# Mutating an antibody Fv against cytochrome c oxidase assembly factor 5

The target is cytochrome c oxidase assembly factor 5 from Galdieria.

Target sequence: MGKSCKGLFDELVRCLSNSDCVKNHPDRKTALKDCAKSNGSDVSDYCKGVRDSYYKCRRAAFDMRKRISGVPGY

Starting Fv, numbered sequentially along each chain: VH: EVQLVESGGGLVQPGGSLRLSCAASGFTFSFAFIHWVRQAPGKGLEWVAYIFKPIDLISYADSVKGRFTISADTSKNTAYLQMNSLRAEDTAVYYCARSELGFSGDDSFDFYQDLDYWGQGTLVTVSS VL: DIQMTQSPSSLSASVGDRVTITCRASQSVSNKLAWYQQKPGKAPKLLIYSNSNLASGVPSRFSGSRSGTDFTLTISSLQPEDFATYYCQQNYSSEVTFGQGTKVEIK

Modelled complex:
């Protein structure tokens, strides 16, 4: 994981874990994965904003690795 | 600095019980998977269990299901492995290790993570 | 369970040699494969995650690659500190599994 994105990732895990989507999800093993994709009201607008910020941070970190190494990271 | 310190190992008779602790520091415990991985003398690594406390996601290896229980106390930043009905084949060094949720390059979380930090291990010996 | 089969179980090599270690998964694990290095009396250390990404502080002589369910760890020029046992690990399924290990010894 990139250090620069860690705070956003931690907040995303926190807000998704407290969401109605995760709390009502039928399968704990897939709850975070499925709810991270949700565009419904079962995930707050705040949490969707955190998700978008994390993905932007992650993409920026990926682009820097690609420019330096030429190999996609994660 | 991330650290994991195991404790609670020792000598125990077959059929006995033992509780291992994994005290964590240097990271937000409530955002990580904590794993137990064991290694019998002269043998390879065997994964035992993990816990992801934020949603109480727990998994066990088949060899320990029904006998071992993993738990965590986030206020103490500590994970536990309660081992019951111990057998000689449970003799091993027990490591705790951390992983975080991964990001595979698409927009998905992965529940299965690389073990990026390990403790020093604690020896459990099950013998008469 | 997803079985991880490493080969060889051991090898002998000289400093400067190119070393390859293979790990085969019994079914697809996507890129969810990691490599670990373990020296005697020490805990394992993460080398490579998600098949091909070097962990922090790992020298660039280590690399990982994939062909289907076959994964390869390569050490391009073996150094004295690389004599150790190496393990692959899948984390695709909810039950994590390791390969049996490959011991790299000095020739």
């Amino acid at each position: 994981m990139g250090k620069s994105c860690k705070g956003l990732f931690d907040e995303l895990v926190r807000c998704l874990s407290n969401s109605d989507c995760v709390k009502n999800h039928p399968d704990r093993k897939t709850a975070l994965k499925d709810c991270a994709k949700s565009n419904g009201s079962d995930v707050s607008d705040y949490c969707k904003g955190v998700r978008d910020s994390y993905y932007k941070c992650r993409r920026a970190a990926f682009d820097m690795r690609k420019r330096i190494s030429g190999v996609p990271g994660y | 600095e991330v650290q994991l310190v195991e404790s609670g190992g020792g000598l125990v008779q077959p059929g006995g019980s033992l509780r291992l602790s994994c005290a964590a520091s240097g990271f937000t415990f409530s955002f990580a998977f904590i794993h137990w991985v064991r290694q019998a003398p002269g043998k390879g690594l065997e994964w035992v269990a993990y816990i992801f406390k934020p949603i109480d996601l727990i998994s066990y290896a088949d060899s320990v299901k029904g006998r071992f229980t993993i738990s965590a106390d986030t206020s103490k930043n500590t994970a536990y492995l309660q081992m019951n009905s111990l057998r000689a084949e449970d003799t091993a060094v027990y490591y705790c290790a951390r992983s975080e949720l991964g990001f595979s390059g698409d927009d998905s979380f992965d529940f299965y993570q690389d073990l990026d930090y390990w403790g020093q291990g604690t020896l459990v010996t099950v013998s008469s | 369970d997803i079985q991880m089969t490493q080969s060889p179980s051991s090898l002998s090599a000289s400093v400067g040699d190119r070393v390859t270690i293979t790990c085969r998964a019994s079914q697809s694990v996507s890129n969810k494969l990691a490599w670990y290095q373990q020296k005697p009396g020490k805990a394992p250390k993460l080398l490579i995650y998600s098949n091909s990404n070097l962990a922090s502080g790992v020298p660039s002589r280590f690399s990982g690659s994939r062909s289907g369910t076959d994964f390869t760890l390569t050490i391009s020029s073996l150094q004295p500190e690389d004599f150790a046992t190496y393990y692959c690990q899948q984390n695709y399924s909810s039950e994590v599994t390791f390969g049996q290990g490959t011991k790299v010894e000095i020739k």

Every structure here is a computed model, and every binding outcome is a prediction from those models rather than a measurement.

## Step 1: VH F31→L

VH F31 lies in CDR-H1. The starting Fv has no reliable modeled placement on the target, so its contacts are unknown.

The mutation probably leaves the Fv binding more tightly, and it becomes the baseline. VH L31 rests against target D10, V13 and R14. Leucine may fit this helical surface more easily than a rigid aromatic ring.

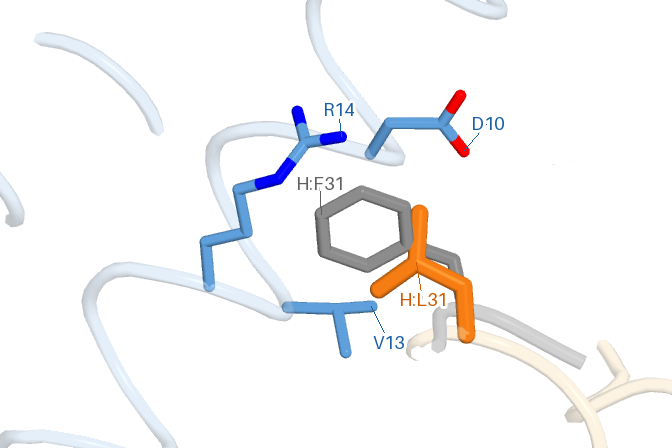
VH F31→L beside target D10, V13 and R14, with the old side chain gray, the new one orange and target residues blue. Each close-up shows one of several predicted models, with close polar atoms joined by dashes; the text follows the consensus of the predictions, so the two can differ.

## Step 2: VH F52→Y, VH F109→E, VL S94→Y

VH F52 in CDR-H2 contacts target L32, and VL S94 in CDR-L3 contacts target K29. VH F109 in CDR-H3 covers target F9, L12, L16, L32, K33 and A36.

As a result of these mutations, predicted affinity falls sharply, and the baseline stays. The model can no longer place the Fv reliably. Putting a charge into the largely hydrophobic patch under VH 109 is a plausible cause, though either tyrosine could contribute.

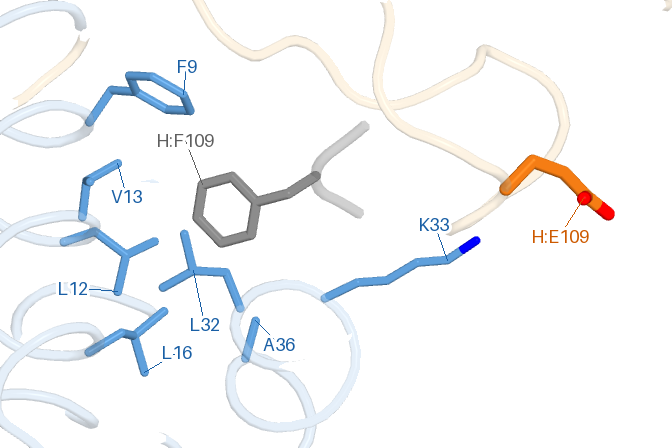
VH F109→E, overlaid on the earlier pose, with target F9, L12, L16 and L32.

## Step 3: VH F103→T, F109→I, F111→I

All three phenylalanines belong to CDR-H3. VH F103 meets target F9, Y54, Y55 and R58, VH F109 covers the hydrophobic patch, and VH F111 lies against target K29.

This variant gives a predicted affinity gain and becomes the baseline. VH T103 keeps target F9, Y54 and R58, VH I109 keeps F9 and A36, and VH I111 keeps K29. The loop touches less yet fares better, perhaps because smaller side chains seat more comfortably.

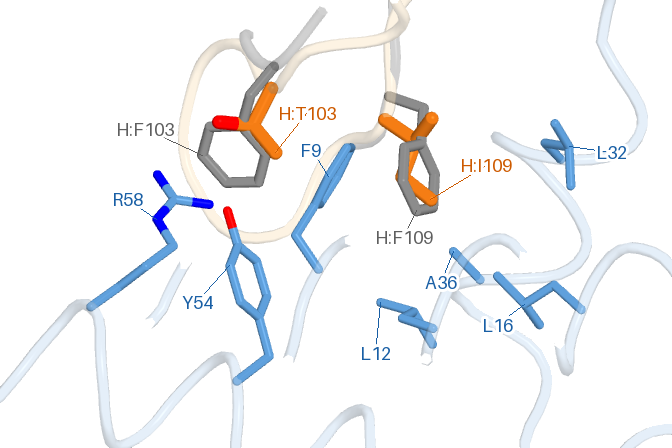
VH F109→I and F103→T with target F9, L32, A36, Y54 and R58.

## Step 4: VH L57→Y, L101→M, G105→P

VH L57 in CDR-H2 leans on target R28 and K29. In CDR-H3, VH L101 touches target F9, V13 and L32, while the backbone of VH G105 hydrogen-bonds to target R58.

Frankly, the modeled mutant looks like a step backward, and it is dropped. VH Y57 keeps the same partners, but VH M101 loses target V13 and VH P105 only grazes R58. Proline restricts the backbone, which may explain the missing hydrogen bond.

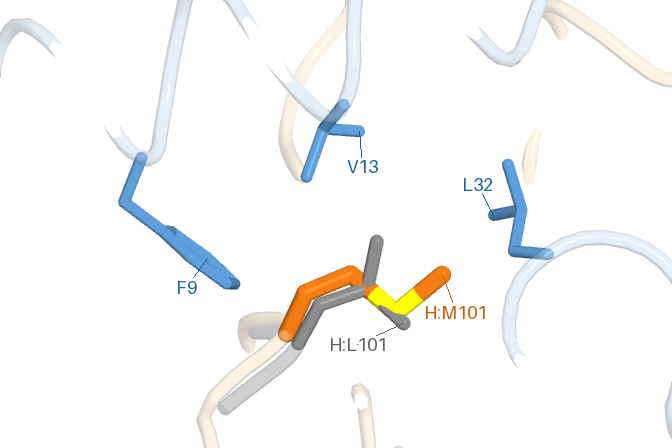
VH L101→M beside target F9, V13 and L32.

## Step 5: VH T28→Y, Y50→W, I55→W

VH T28 in CDR-H1 brushes target R14. In CDR-H2, VH Y50 has no consistent partner, and VH I55 nestles against target S17, V22 and L32.

The predicted outcome is a large loss of affinity, so the baseline stands. No dependable pose emerges. Every replacement adds bulk, and tryptophan may be too large for the space around VH 55.

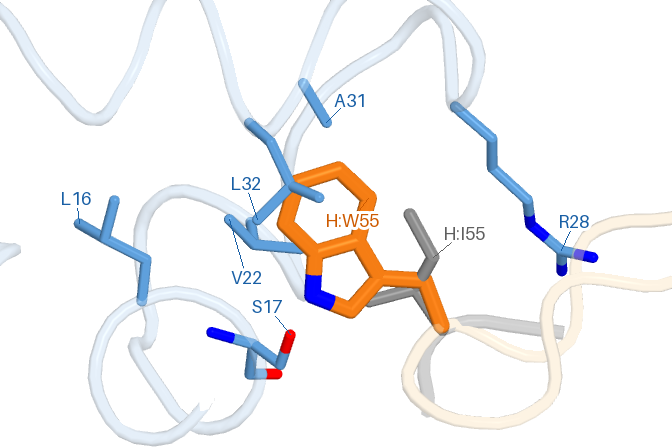
VH I55→W, overlaid on the earlier pose, with target S17, V22 and L32.

## Step 6: VH Y50→L, F52→P, L101→M, G105→A

VH Y50 makes no lasting contact, and VH F52 touches target L32. VH L101 meets target F9, V13 and L32, and VH G105 bonds to target R58 through its backbone.

These mutations probably leave the Fv binding far less tightly, and none is kept. The pose becomes uncertain, so contacts cannot explain the result. Proline at VH 52 might distort the strand leading into CDR-H2.

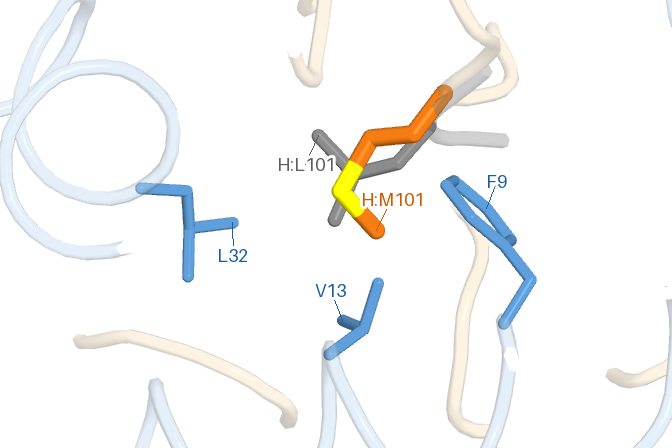
VH L101→M with target F9, V13 and L32.

## Step 7: VL S94→G

VL S94 sits against target K29.

With this mutation, predicted affinity roughly holds, and the baseline is unchanged. VL G94 has no consistent target contact, which suggests that the serine's touch on the lysine is worth little.

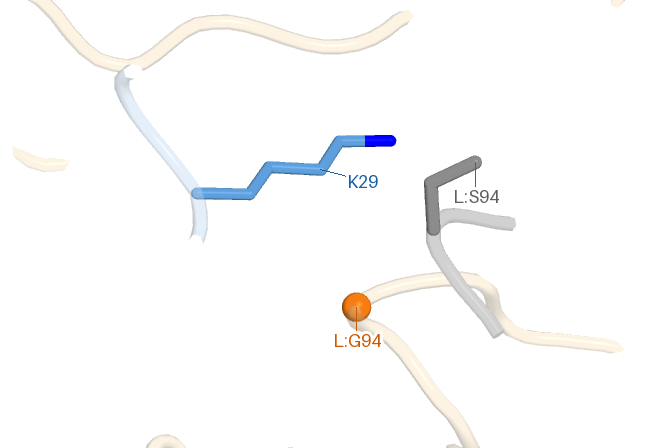
VL S94→G next to target K29.

## Step 8: VH L31→H, T103→V, G105→K, S108→V

VH L31 contacts target D10, V13 and R14, and VH T103 contacts target F9, Y54 and R58. VH G105 has its backbone bond to target R58, while VH S108, also in CDR-H3, grazes target K33 and R58.

The variant shows a large predicted loss and is set aside. VH H31 hydrogen-bonds to target D10 but loses R14. VH V103 keeps its partners, and VH V108 meets target K33 and K37. VH K105 trades the R58 bond for contact with target G73 and Y74, possibly because a positive side chain is unwelcome near arginine.

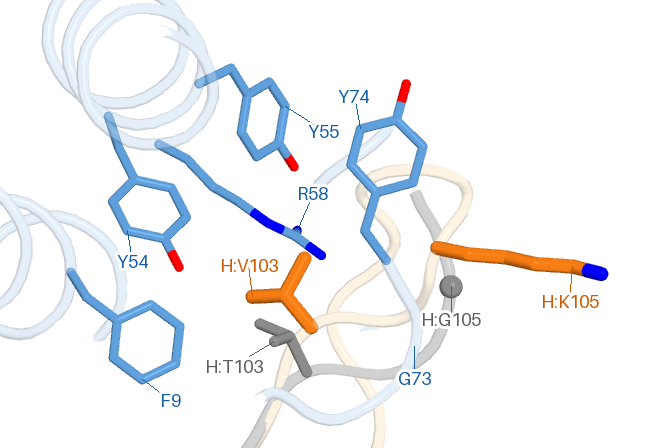
VH T103→V and G105→K with target F9, Y54, R58, G73 and Y74.

## Step 9: VH P54→A, VH L101→W, VL S94→D

VH P54 in CDR-H2 skims target S17. VH L101 touches target F9, V13 and L32, and VL S94 touches target K29.

In the model, this mutant looks like an improvement, and it becomes the baseline. VH A54 and W101 keep the old partners, while VL D94 forms a salt bridge with target K29.

The pose also shifts. VH E100 pairs with target K6, although it approaches the like-charged D10, and VH T103 hydrogen-bonds to target R58. VH F52 and I55 leave target L32. The new polar pairings may drive the gain, but no mutation can be credited alone.

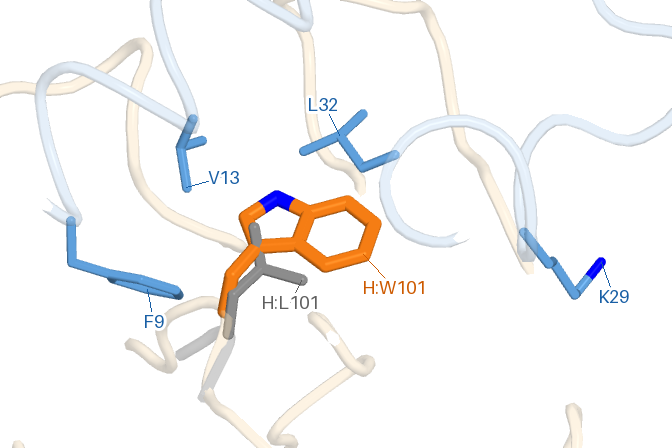
VH L101→W with target F9, V13, K29 and L32.

## Step 10: VH S108→E

VH S108 now rests against target K33.

The prediction is essentially no change in affinity, so serine stays. VH E108 keeps that contact and adds a salt bridge to target K37. The cost of stripping water from both charges may cancel their attraction.

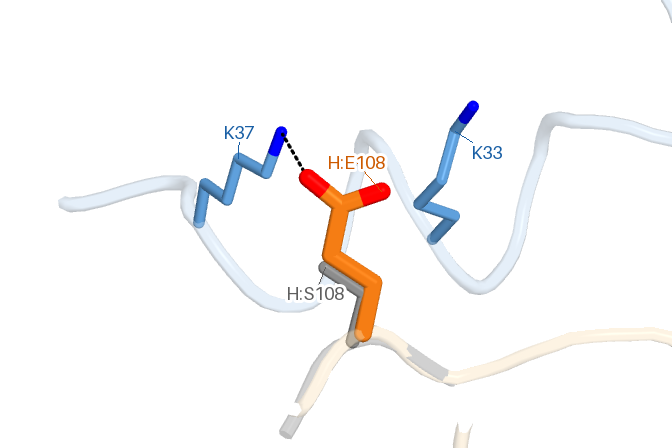
VH S108→E beside target K33 and K37.

## Step 11: VH F52→L, A54→P, I111→F

VH F52 lightly touches target V13 and S17, VH A54 skims S17, and VH I111 lies along target K29.

The Fv probably binds far less tightly after these mutations, and the baseline stays. VH L52 loses consistent contact, while VH P54 and F111, both starting residues, keep the same partners. The pose shifts, and the backbone of VH I55 bonds to target R28. These modest differences hardly explain the drop, though VH F52 may help shape its loop.

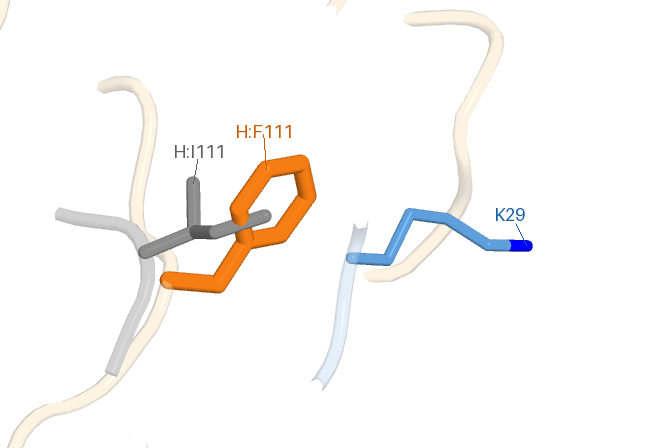
VH I111→F against target K29.

## Step 12: VH E100→R, G102→R, I109→Y, I111→A

Within CDR-H3, VH E100 pairs with target K6 near D10, and VH G102 grazes target F9. VH I109 contacts target L12 and L32, and VH I111 contacts target K29.

As a result of these changes, expected affinity plunges, and they are discarded. The model finds no trustworthy placement. The arginines remove a salt-bridge partner and bring positive charge to a basic surface, while the other mutations may disturb hydrophobic packing.

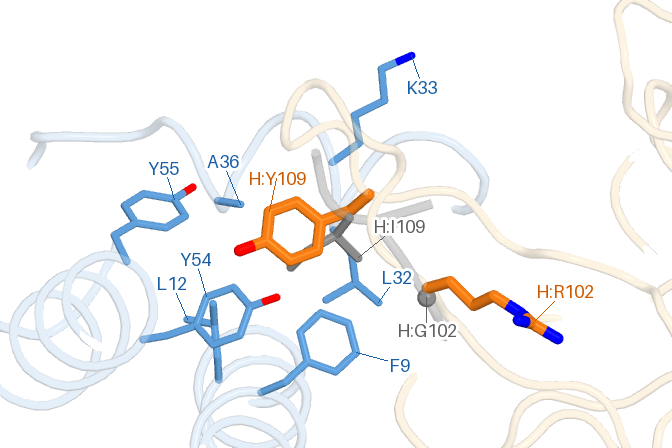
VH I109→Y and G102→R with target F9, L12, L32 and Y54.

## Step 13: VH W101→P, G102→D, G105→D, S108→E

VH W101 spans target F9, V13 and L32, and VH G102 grazes F9. VH G105 now has no regular partner, and VH S108 touches target K33.

This variant brings a predicted gain and becomes the baseline. VH P101 keeps only target F9, VH D102 brushes F9, and VH D105 brushes R58. VH E108 contacts target K33 and forms a salt bridge with K37.

As the pose shifts, VH F52 regains target L32, the VH I55 backbone bonds to R28, and VH T103 hydrogen-bonds to Y54. VH L31, L57 and T103 lose target V13, R28 and F9, respectively. Added negative charge and a stiffer loop may both help. Since VH S108→E was neutral alone, the gain likely needs the other mutations.

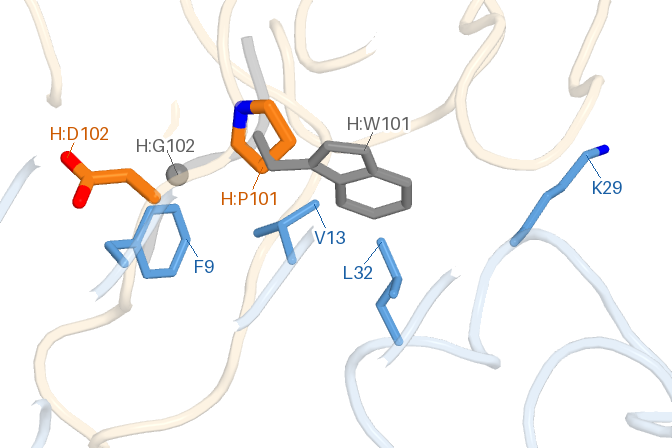
VH W101→P and G102→D with target F9, V13, K29 and L32.

## Step 14: VH T103→Y

VH T103 sits against target Y54 and R58 and hydrogen-bonds to Y54.

The modeled mutant looks like a big step backward, so threonine stays. VH Y103 touches both residues but lacks the hydrogen bond, and nearby VH D107 loses its backbone bond and contact with target Y55. New contacts, including a salt bridge from VH E108 to target K33, do not compensate. The ring probably crowds this part of the loop, consistent with the gain when VH F103 was among the residues replaced.

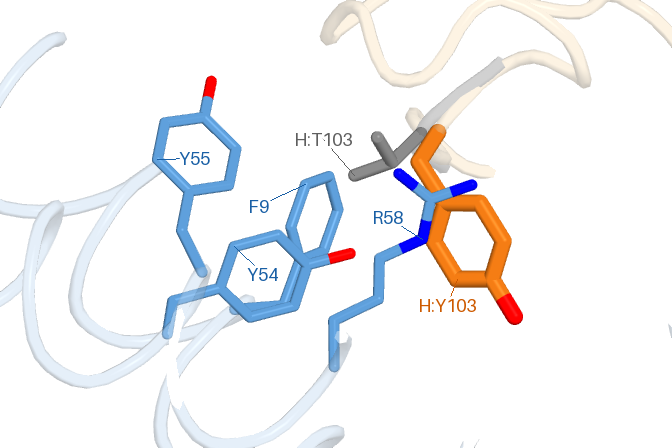
VH T103→Y among target F9, Y54, Y55 and R58.

## Step 15: VH D56→Q, P101→W, D102→L, D107→Y

VH D56 in CDR-H2 bonds to target R28 through its backbone. VH P101 contacts target F9, which VH D102 brushes. VH D107 lies against target Y55, makes a backbone bond to it, and forms a salt bridge with target R58.

The predicted outcome is a steep loss of affinity, and the baseline stays. VH Q56 keeps its bond, VH W101 regains target V13 and L32, and VH L102 still brushes F9. VH Y107 touches target Y55 and R58 but makes neither polar interaction. Elsewhere, contacts are both gained and lost. Tryptophan at VH 101 was tolerated earlier, so removing the aspartates seems the likelier cause.

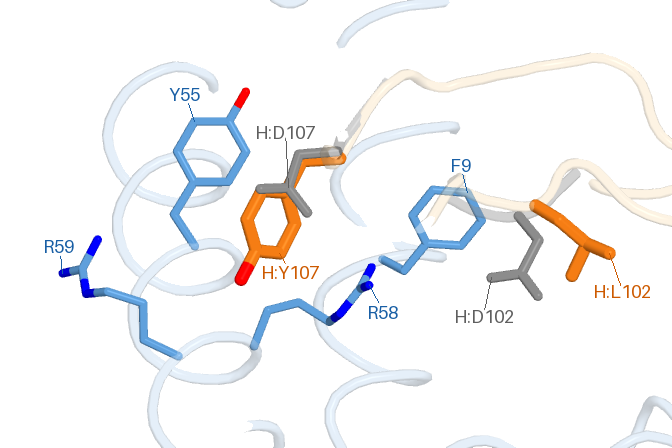
VH D107→Y and D102→L with target F9, Y55, R58 and R59.

## The final design

The best design comes from step 13, with a confidently modeled interface and far better predicted binding than the start. It carries VH F31→L, P54→A, L101→P, G102→D, F103→T, G105→D, S108→E, F109→I and F111→I, plus VL S94→D.

Final sequence: VH: EVQLVESGGGLVQPGGSLRLSCAASGFTFSLAFIHWVRQAPGKGLEWVAYIFKAIDLISYADSVKGRFTISADTSKNTAYLQMNSLRAEDTAVYYCARSEPDTSDDDEIDIYQDLDYWGQGTLVTVSS VL: DIQMTQSPSSLSASVGDRVTITCRASQSVSNKLAWYQQKPGKAPKLLIYSNSNLASGVPSRFSGSRSGTDFTLTISSLQPEDFATYYCQQNYSDEVTFGQGTKVEIK

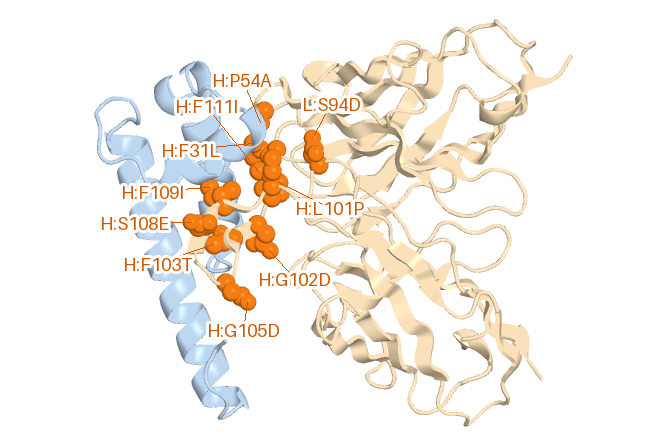
The final complex, with the target pale blue, the Fv pale orange and side chains that differ from the start as orange spheres.

## What this target wants from a binder

The predictions favor moderately sized nonpolar side chains over the target's hydrophobic patch: VH I109 on F9, L32 and A36, with VH P101 on F9 and VH F52 on L32. Around it, they favor VH L31 by target D10 and R14, VH I55 by S17 and V22, and VH L57 and I111 along K29.

They also favor acids facing the basic rim. VH E100, D107 and E108 pair with target K6, R58 and K37, respectively, and VL D94 pairs with K29, although an extra salt bridge need not help alone. VH 103 prefers a small polar residue, with threonine bonding to target Y54. Backbone bonds from VH I55 and D56 to target R28, VH S104 to R58, and VH D107 to Y55 complete the interface.

The clearest thing to avoid is tyrosine at VH 103. The predictions also disfavor added positive charge in CDR-H3, charged or polar groups at VH 109, extra bulk at VH 55, and replacing VH F52 or D107, but those warnings come from combined mutations and are less certain.